# Side-chain replacements in a minibinder against a PadR regulator

The target is a bacterial transcription regulator PadR N-terminal domain-containing protein.

Target sequence: MMADDHLEKELPLTETHFLVMLTMVQPNHGYNVMQEVEAMTQGRIVFGPGTLYGAINNLSKKGWIEMVEQDSFNRRKIYQTTPIGRKLLDLELDRMSRLIAASQNYLEKGE

Starting binder sequence: SRAFRRFYRYMDRAFFESRRLLRRLGGTQEQDELVFNFLFDAMDAAGERDERLEAERRARGEPPDD

The two are predicted to dock like this:
């Protein structure tokens, strides 16, 4: 198990890396990741194949996702977020939650 | 490499233009996925070649291809 302080140096995650890793917590493939992100963001973010390939390649090299299956019939590569990647997602969510809480103090004081 | 990063952008543009045109022509989601997967596979093959060439340059002590 990796130490949390080692992984905290990797934060913040880019929005692209966060969304790709999040949608791959369950086994998933690139086209479906694009569809899920488009739906999740109500159309504001639609990843193309180039952007997704680059993110997947970077995340795979870092060991944050891994290919778990290749569907040779449909030529789909199936990826899943690794335990290290899942820990990074948890740490990033904690970082964002702390920022949201801090901002509420500032924004609510203006009322 | 820089050339390969430019390739990323072209593949995104190609996919979105293809999807836009196919939707106007009554194209299906299955056709959109076929185009996506084709471009993704081409990217994967090109990326493997690019990494091999960069590794060979490094082994010869040559600078990265920019």
């Amino acid at each position: 198990m990796m130490a949390d302080d080692h992984l905290e140096k990797e934060l913040p995650l880019t929005e692209t890396h966060f969304l790709v890793m999040l949608t791959m917590v369950q086994p998933n493939h690139g086209y479906n990741v694009m569809q899920e992100v488009e739906a999740m963001t109500q159309g504001r973010i639609v990843f193309g194949p180039g952007t997704l390939y680059g993110a997947i390649n970077n995340l795979s090299k870092k060991g944050w996702i891994e290919m778990v299956e290749q569907d040779s019939f449909n030529r789909r590569k199936i990826y899943q977020t690794t335990p290290i990647g899942r820990k990074l997602l948890d740490l990033e969510l904690d970082r964002m939650s702390r920022l949201i809480a801090a901002s509420q103090n500032y924004l609510e004081k203006g009322e | 490499s820089r050339a390969f990063r430019r390739f990323y952008r072209y593949m995104d543009r190609a996919f979105f233009e293809s999807r836009r045109l196919l939707r106007r022509l009554g194209g299906t989601q299955e056709q959109d996925e076929l185009v996506f997967n084709f471009l993704f596979d081409a990217m994967d093959a090109a990326g493997e070649r690019d990494e091999r060439l960069e590794a060979e340059r490094r082994a010869r002590g040559e600078p990265p291809d920019d």

All structures and binding effects described here are predicted by computation rather than measured in a laboratory.

## Asp12 to Met and Glu33 to Trp

Asp12, in binder helix 1, hydrogen-bonds to the target's Gly50 and Thr51. Glu33, in helix 2, touches target Tyr31 and forms a salt bridge with Arg76. What happens when both become hydrophobic?

Result: The mutant is predicted to diminish binding greatly, so the starting design remains the parent. No reliable bound arrangement emerges. Lost polar contacts are a likely cause, though the replacements are not separated here.

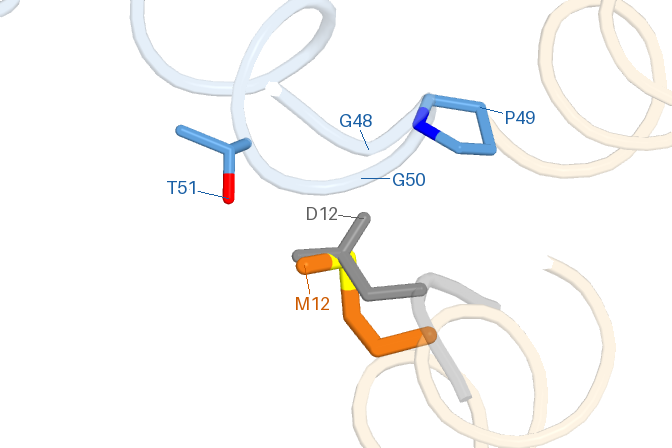
Asp12 to Met, with the old side chain gray, the new one orange, and target Gly48, Pro49, Gly50 and Thr51 blue. Here and below, any dashes link polar atoms that lie close in one sampled model; the text follows the consensus of the predictions, so the two can differ.

## Asn37 to Tyr

Asn37, in binder helix 2, only grazes target Tyr31, Asn74 and Arg76. How does a larger, aromatic residue fare?

Result: Predicted binding is essentially unchanged, and the parent stays. Tyr37 hydrogen-bonds to target His29 and the backbone of Gly30 and Tyr31, while binder Phe36 loses touch with target Gly48. Added contacts need not bring a net gain.

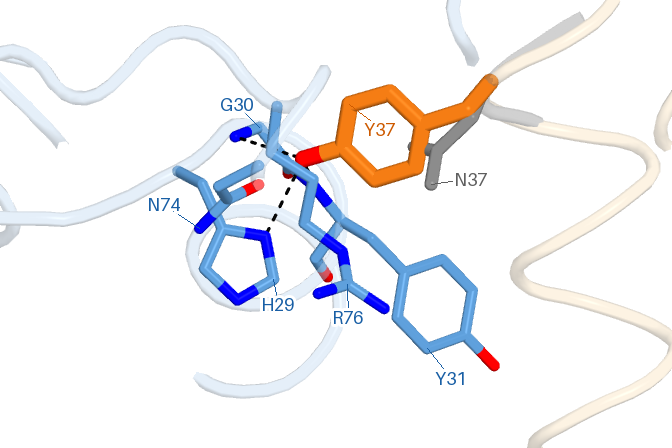
Asn37 to Tyr, near target His29, Gly30, Tyr31, Asn74 and Arg76.

## Asp32 to Trp

Asp32, in binder helix 2, rests against target Tyr31. What does tryptophan do beside that ring?

Result: The mutant underperforms in silico and is dropped. Trp32 still touches only Tyr31, to which binder Gln29 gains a hydrogen bond. These contacts do not explain the decline, although much of the indole may be left exposed.

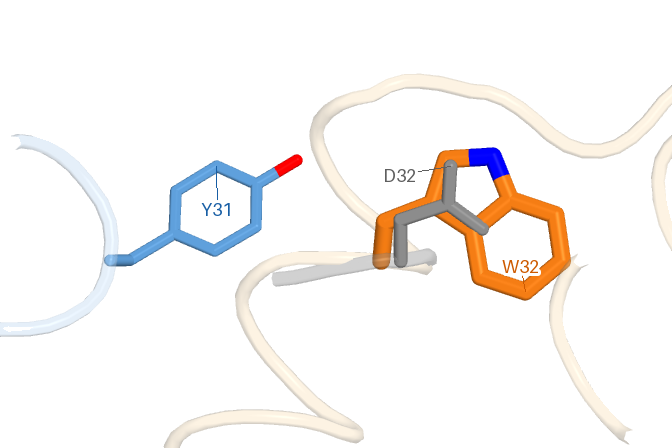
Asp32 to Trp, beside target Tyr31.

## Asp12 to Arg and Met43 to Phe

Binder Asp12 hydrogen-bonds to Gly50 and Thr51 near the start of a target helix. Met43, in binder helix 2, lies against target Gly50 and Tyr53. What follows from a charge reversal and a new ring?

Result: The pair is computed to be unfavorable and is not kept. Arg12 makes no lasting contact, whereas Phe43 retains the old partners and adds target Pro49. Losing aspartate is the likelier cause, since a carboxylate suits the free backbone NH groups at a helix start.

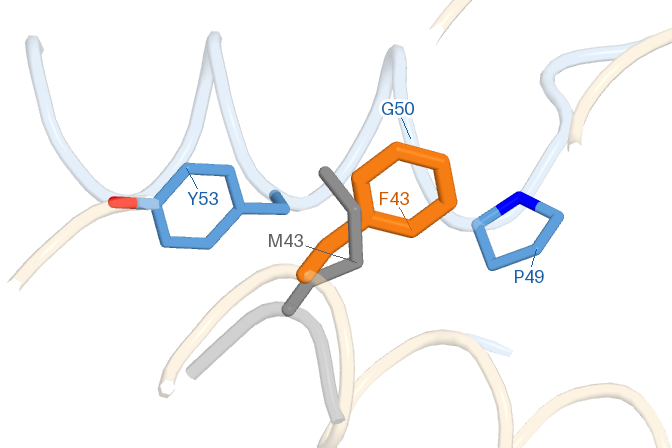
Met43 to Phe, with target Pro49, Gly50 and Tyr53.

## Glu33 to Met

Binder Glu33 leans on target Tyr31 and pairs with Arg76. How much does its charge matter?

Result: The mutant matches the parent in silico, and Glu33 stays. Met33 keeps the Tyr31 contact without the salt bridge, while binder Glu48 gains one to target Lys77. The Arg76 bridge appears dispensable, or its loss is offset.

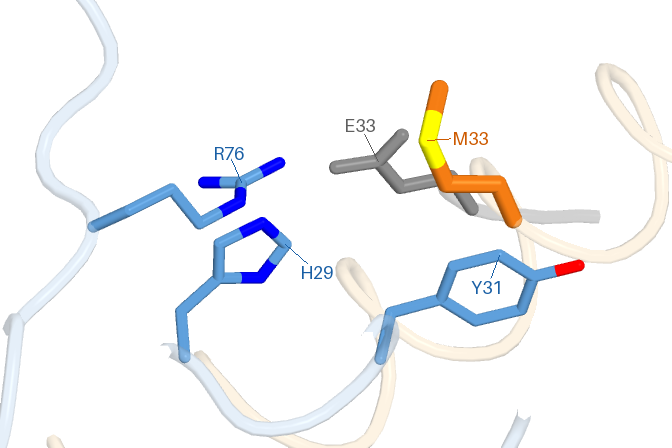
Glu33 to Met, with target His29, Tyr31 and Arg76.

## Arg19 to Tyr and Glu33 to Arg

Arg19, in binder helix 1, forms a salt bridge with target Glu38, as binder Glu33 does with target Arg76. What if both are replaced?

Result: The combination is predicted to diminish binding and is set aside. Tyr19 hydrogen-bonds to Glu38 and Arg33 touches target Tyr31, but both bridges vanish, as does the one from binder Asp41 to target Arg75. A positive charge may sit poorly near these target arginines, though either replacement could contribute.

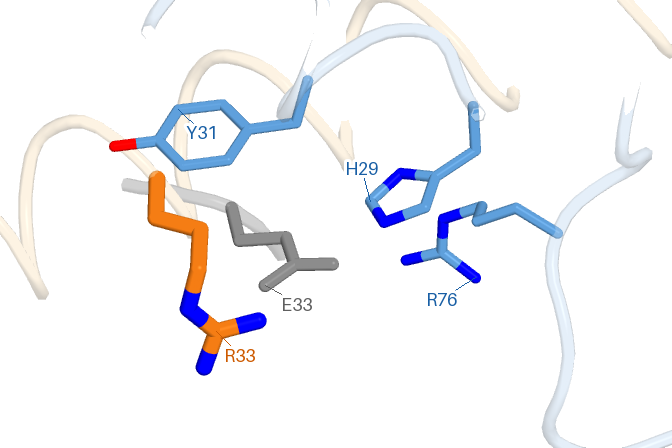
Glu33 to Arg, with target His29, Tyr31 and Arg76.

## Asp44 to Glu

Asp44, in binder helix 2, touches target Tyr53 and pairs with Lys77 on a target strand. Does an extra methylene make a difference?

Result: The replacement is predicted to boost binding, and this mutant becomes the parent. Glu44 keeps the same partners. Elsewhere, binder Asp41 gains a salt bridge to Lys77, Glu51 hydrogen-bonds to target Asn57, and Phe16 reaches target Phe47. The longer side chain may let its neighbors settle more comfortably.

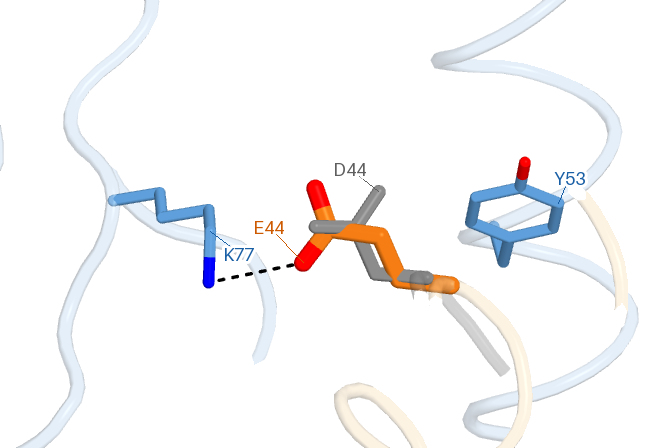
Asp44 to Glu, with target Tyr53 and Lys77.

## Glu44 to Met

The parent's Glu44 contacts target Tyr53 and bridges to Lys77. How does a neutral chain of similar length compare?

Result: Computed binding holds about level, and Glu44 is retained. Met44 lies along both target residues, so nonpolar contact may make up for the missing salt bridge.

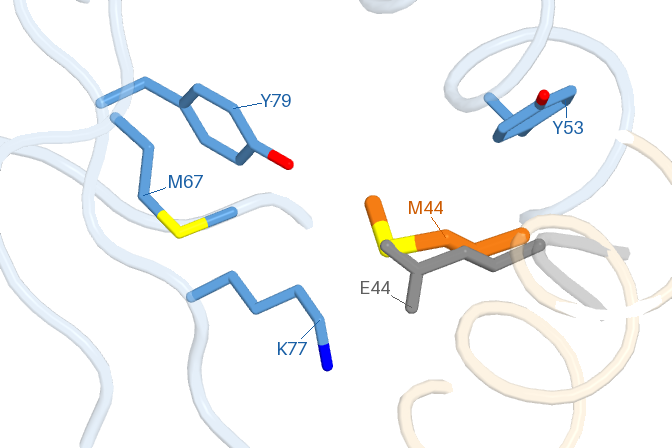
Glu44 to Met, among target Tyr53, Met67, Lys77 and Tyr79.

## Glu51 to Ser

Glu51, in binder helix 2, hydrogen-bonds to target Asn57 and pairs with Lys61. What is the effect of shortening it to serine?

Result: The replacement is computed to be roughly neutral and is not adopted. Ser51 has no persistent partner, suggesting that the lost interactions add little, perhaps because water competes for them.

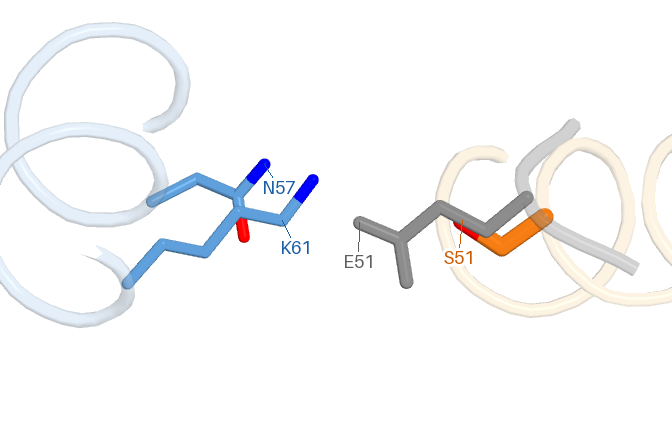
Glu51 to Ser, with target Asn57 and Lys61.

## Gln29 to Val

Gln29, in binder helix 2, hydrogen-bonds to target Gln35. What happens with a small nonpolar side chain?

Result: Little changes in silico, so Gln29 remains. Val29 gives up the hydrogen bond and touches target Tyr31, apparently an even trade.

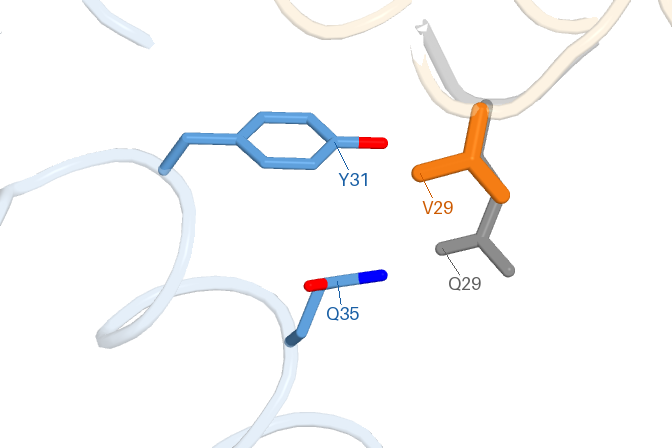
Gln29 to Val, with target Tyr31 and Gln35.

## Phe4 to Pro and Glu44 to Asp

Phe4, early in binder helix 1, touches target Tyr53. So does binder Glu44, which also pairs with target Lys77. How does proline fare alongside a return to aspartate?

Result: Predicted binding is about the same, and the parent stands. Pro4 loses contact with the target. Asp44 keeps its partners, but the neighboring contacts that came with Glu44 disappear. Why this costs so little is unclear, and it suggests that glutamate's advantage depends on context.

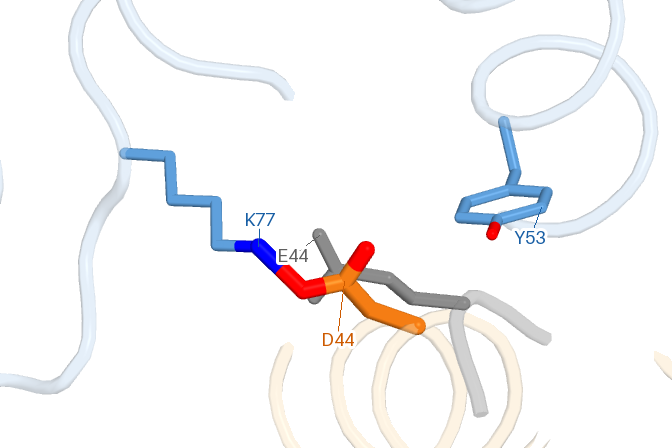
Glu44 to Asp, with target Tyr53 and Lys77.

## Met43 to Thr

Binder Met43 lies against Gly50 and Tyr53 on a target helix. How does a shorter, branched residue do there?

Result: The mutant outperforms the parent in silico and takes its place. Thr43 keeps both partners, while binder Asp12 gains close contact with target Thr51, Phe40 reaches target Pro49, and Asp32 hydrogen-bonds to target Tyr31. Less bulk plausibly allows a closer fit.

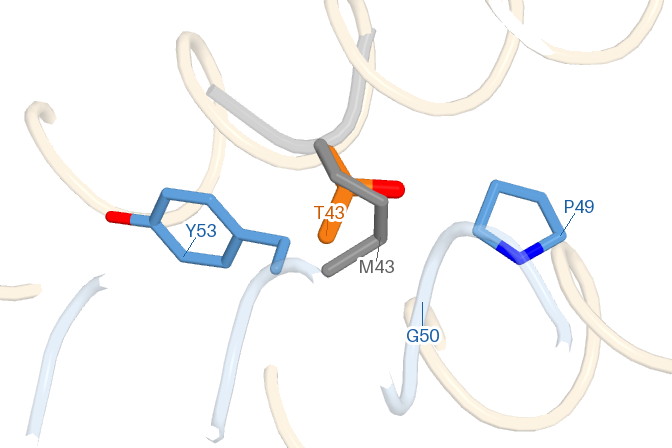
Met43 to Thr, with target Pro49, Gly50 and Tyr53.

## Glu33 to Gln and Phe36 to Asn

Phe36, in binder helix 2, nestles among target Gly30, Tyr31, Met34, Gly48, Pro49 and Leu52. Binder Glu33 touches Tyr31 and pairs with target Arg76. What if both become amides?

Result: This mutant is computed to be strongly unfavorable and is discarded. The binder shifts, with Gln33 still against Tyr31 and Asn36 merely brushing target Tyr31 and Gln35. Since methionine is tolerated at position 33, the emptied hydrophobic pocket is the probable cause.

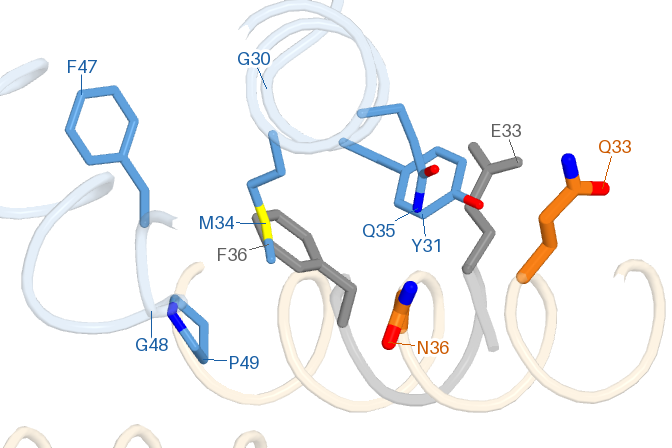
Phe36 to Asn and Glu33 to Gln, with target residues including Tyr31, Met34, Gln35 and Pro49.

## Tyr8 to Ala and Tyr10 to Ala

In the parent's helix 1, Tyr8 touches target Gly50 and Thr51, while Tyr10 has no regular target partner. What does removing both rings do?

Result: Together the replacements are predicted to boost binding, and both enter the parent. Ala8 touches only Gly50, and Ala10 stays off the interface. The contacts offer no clear explanation. Alanine's preference for helices or reduced crowding may help, but neither replacement can be credited alone.

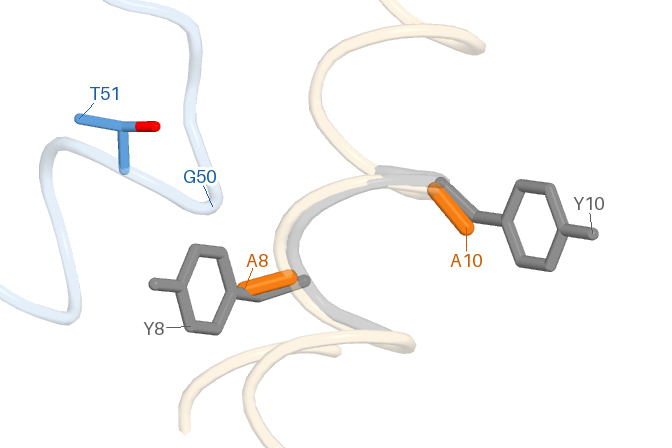
Tyr8 to Ala and Tyr10 to Ala, with target Gly50 and Thr51.

## Leu39 to Trp and Glu44 to Tyr

In binder helix 2, Leu39 touches target Pro49, and Glu44 engages target Tyr53 and Lys77. How do aromatic residues compare?

Result: The mutant underperforms in silico, leaving the parent in place. Trp39 still touches only Pro49, and Tyr44 meets Tyr53 and Lys77 without a salt bridge. Because neutral methionine is tolerated at position 44, bulk at either site seems a likelier cause than charge loss alone.

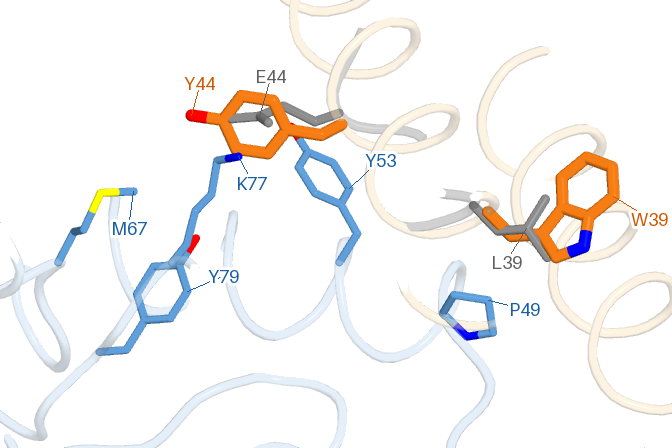
Glu44 to Tyr and Leu39 to Trp, with target residues including Pro49, Tyr53 and Lys77.

## Phe38 to Gln

Phe38, in binder helix 2, makes no sustained contact with the target. Does a polar replacement matter?

Result: No appreciable change in binding is predicted, and Phe38 stays. Gln38 also lacks a target partner, consistent with a position outside the interface.

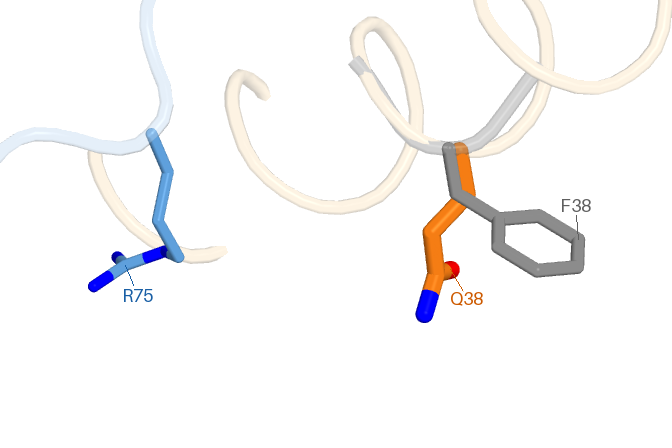
Phe38 to Gln, with target Arg75.

## Phe15 to Ile and Phe36 to Val

Phe15, in binder helix 1, touches target Met34 and Pro49, which also line the pocket around binder Phe36. What happens with smaller, branched hydrophobic residues?

Result: The pair is predicted to diminish binding sharply and is rejected. The binder moves, with Ile15 touching only target Pro49 and Val36 only target Tyr31 and Met34. Binder Phe16 also loses target Val46 and Gly48. Hydrophobicity alone seems insufficient without the size or flat shape of the rings.

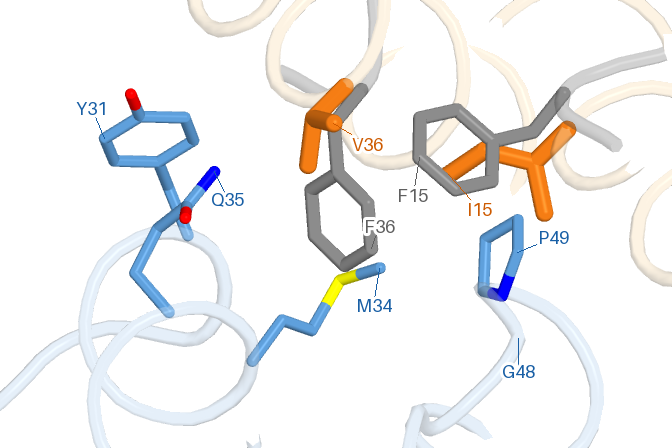
Phe36 to Val and Phe15 to Ile, with the old binder overlaid on the new pose, near target Tyr31, Met34, Gln35, Gly48 and Pro49.

## Phe15 to Trp and Phe36 to Tyr

Binder Phe15 and Phe36 share target Met34 and Pro49, with Phe36 filling the surrounding pocket. What happens with larger rings?

Result: The mutant is on a par with the parent in silico and is not carried forward. Trp15 keeps both partners. Tyr36 retains most pocket contacts and hydrogen-bonds to the backbone of target Phe47 and Gly48, while binder Phe16 loses Gly48. The new bonds may only repay the cost of burying a hydroxyl.

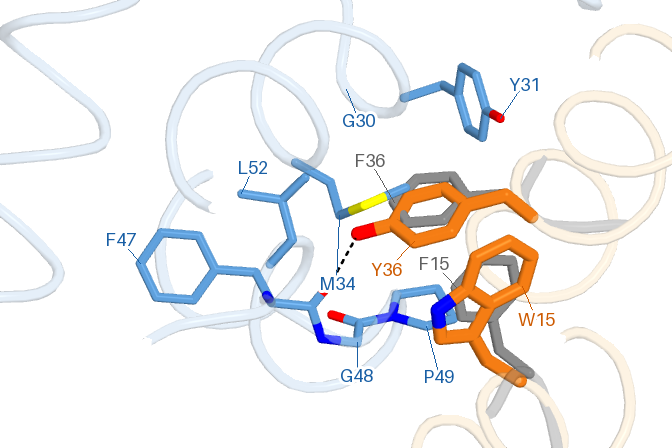
Phe36 to Tyr and Phe15 to Trp, with target residues including Met34, Phe47, Gly48 and Pro49.

## What the predictions favor

The best design combines Tyr8 to Ala, Tyr10 to Ala, Met43 to Thr and Asp44 to Glu. It far outperforms the starting design in silico, with a confidently modelled interface.

Its sequence: SRAFRRFARAMDRAFFESRRLLRRLGGTQEQDELVFNFLFDATEAAGERDERLEAERRARGEPPDD

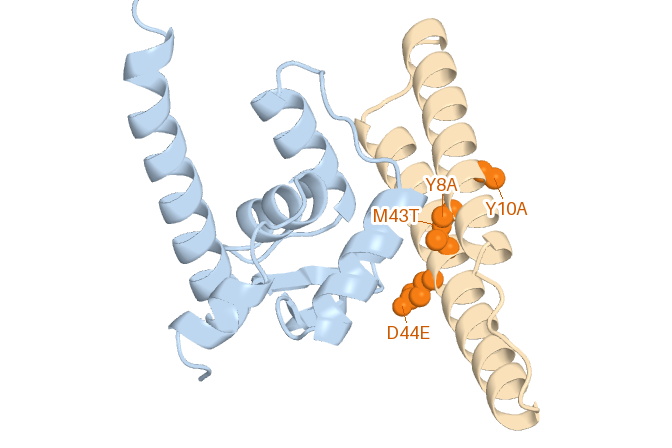
The final complex, with the target pale blue, the binder pale orange, and side chains that differ from the start as orange spheres.

The predictions favor aromatic residues at binder positions 15 and 36, around target Met34 and Pro49. Phenylalanines serve well, as does Trp15 with Tyr36. They also favor keeping Asp12 for its hydrogen bonds to target Gly50 and Thr51, although the evidence at all three positions comes from paired replacements. Binder Phe16, Leu39 and Phe40 supply the surrounding hydrophobic contacts.

Near target Gly50, compact residues are preferred: threonine at binder position 43, and alanine at 8, tested together with alanine at 10. Position 44 suits a long, flexible glutamate or methionine against target Tyr53 and Lys77. Binder positions 29, 33, 37, 38 and 51 each tolerate the single replacement tried.

The predictions disfavor small residues at binder position 36, losing Asp12, and tryptophan at 32, as well as Trp39 with Tyr44 and Tyr19 with Arg33.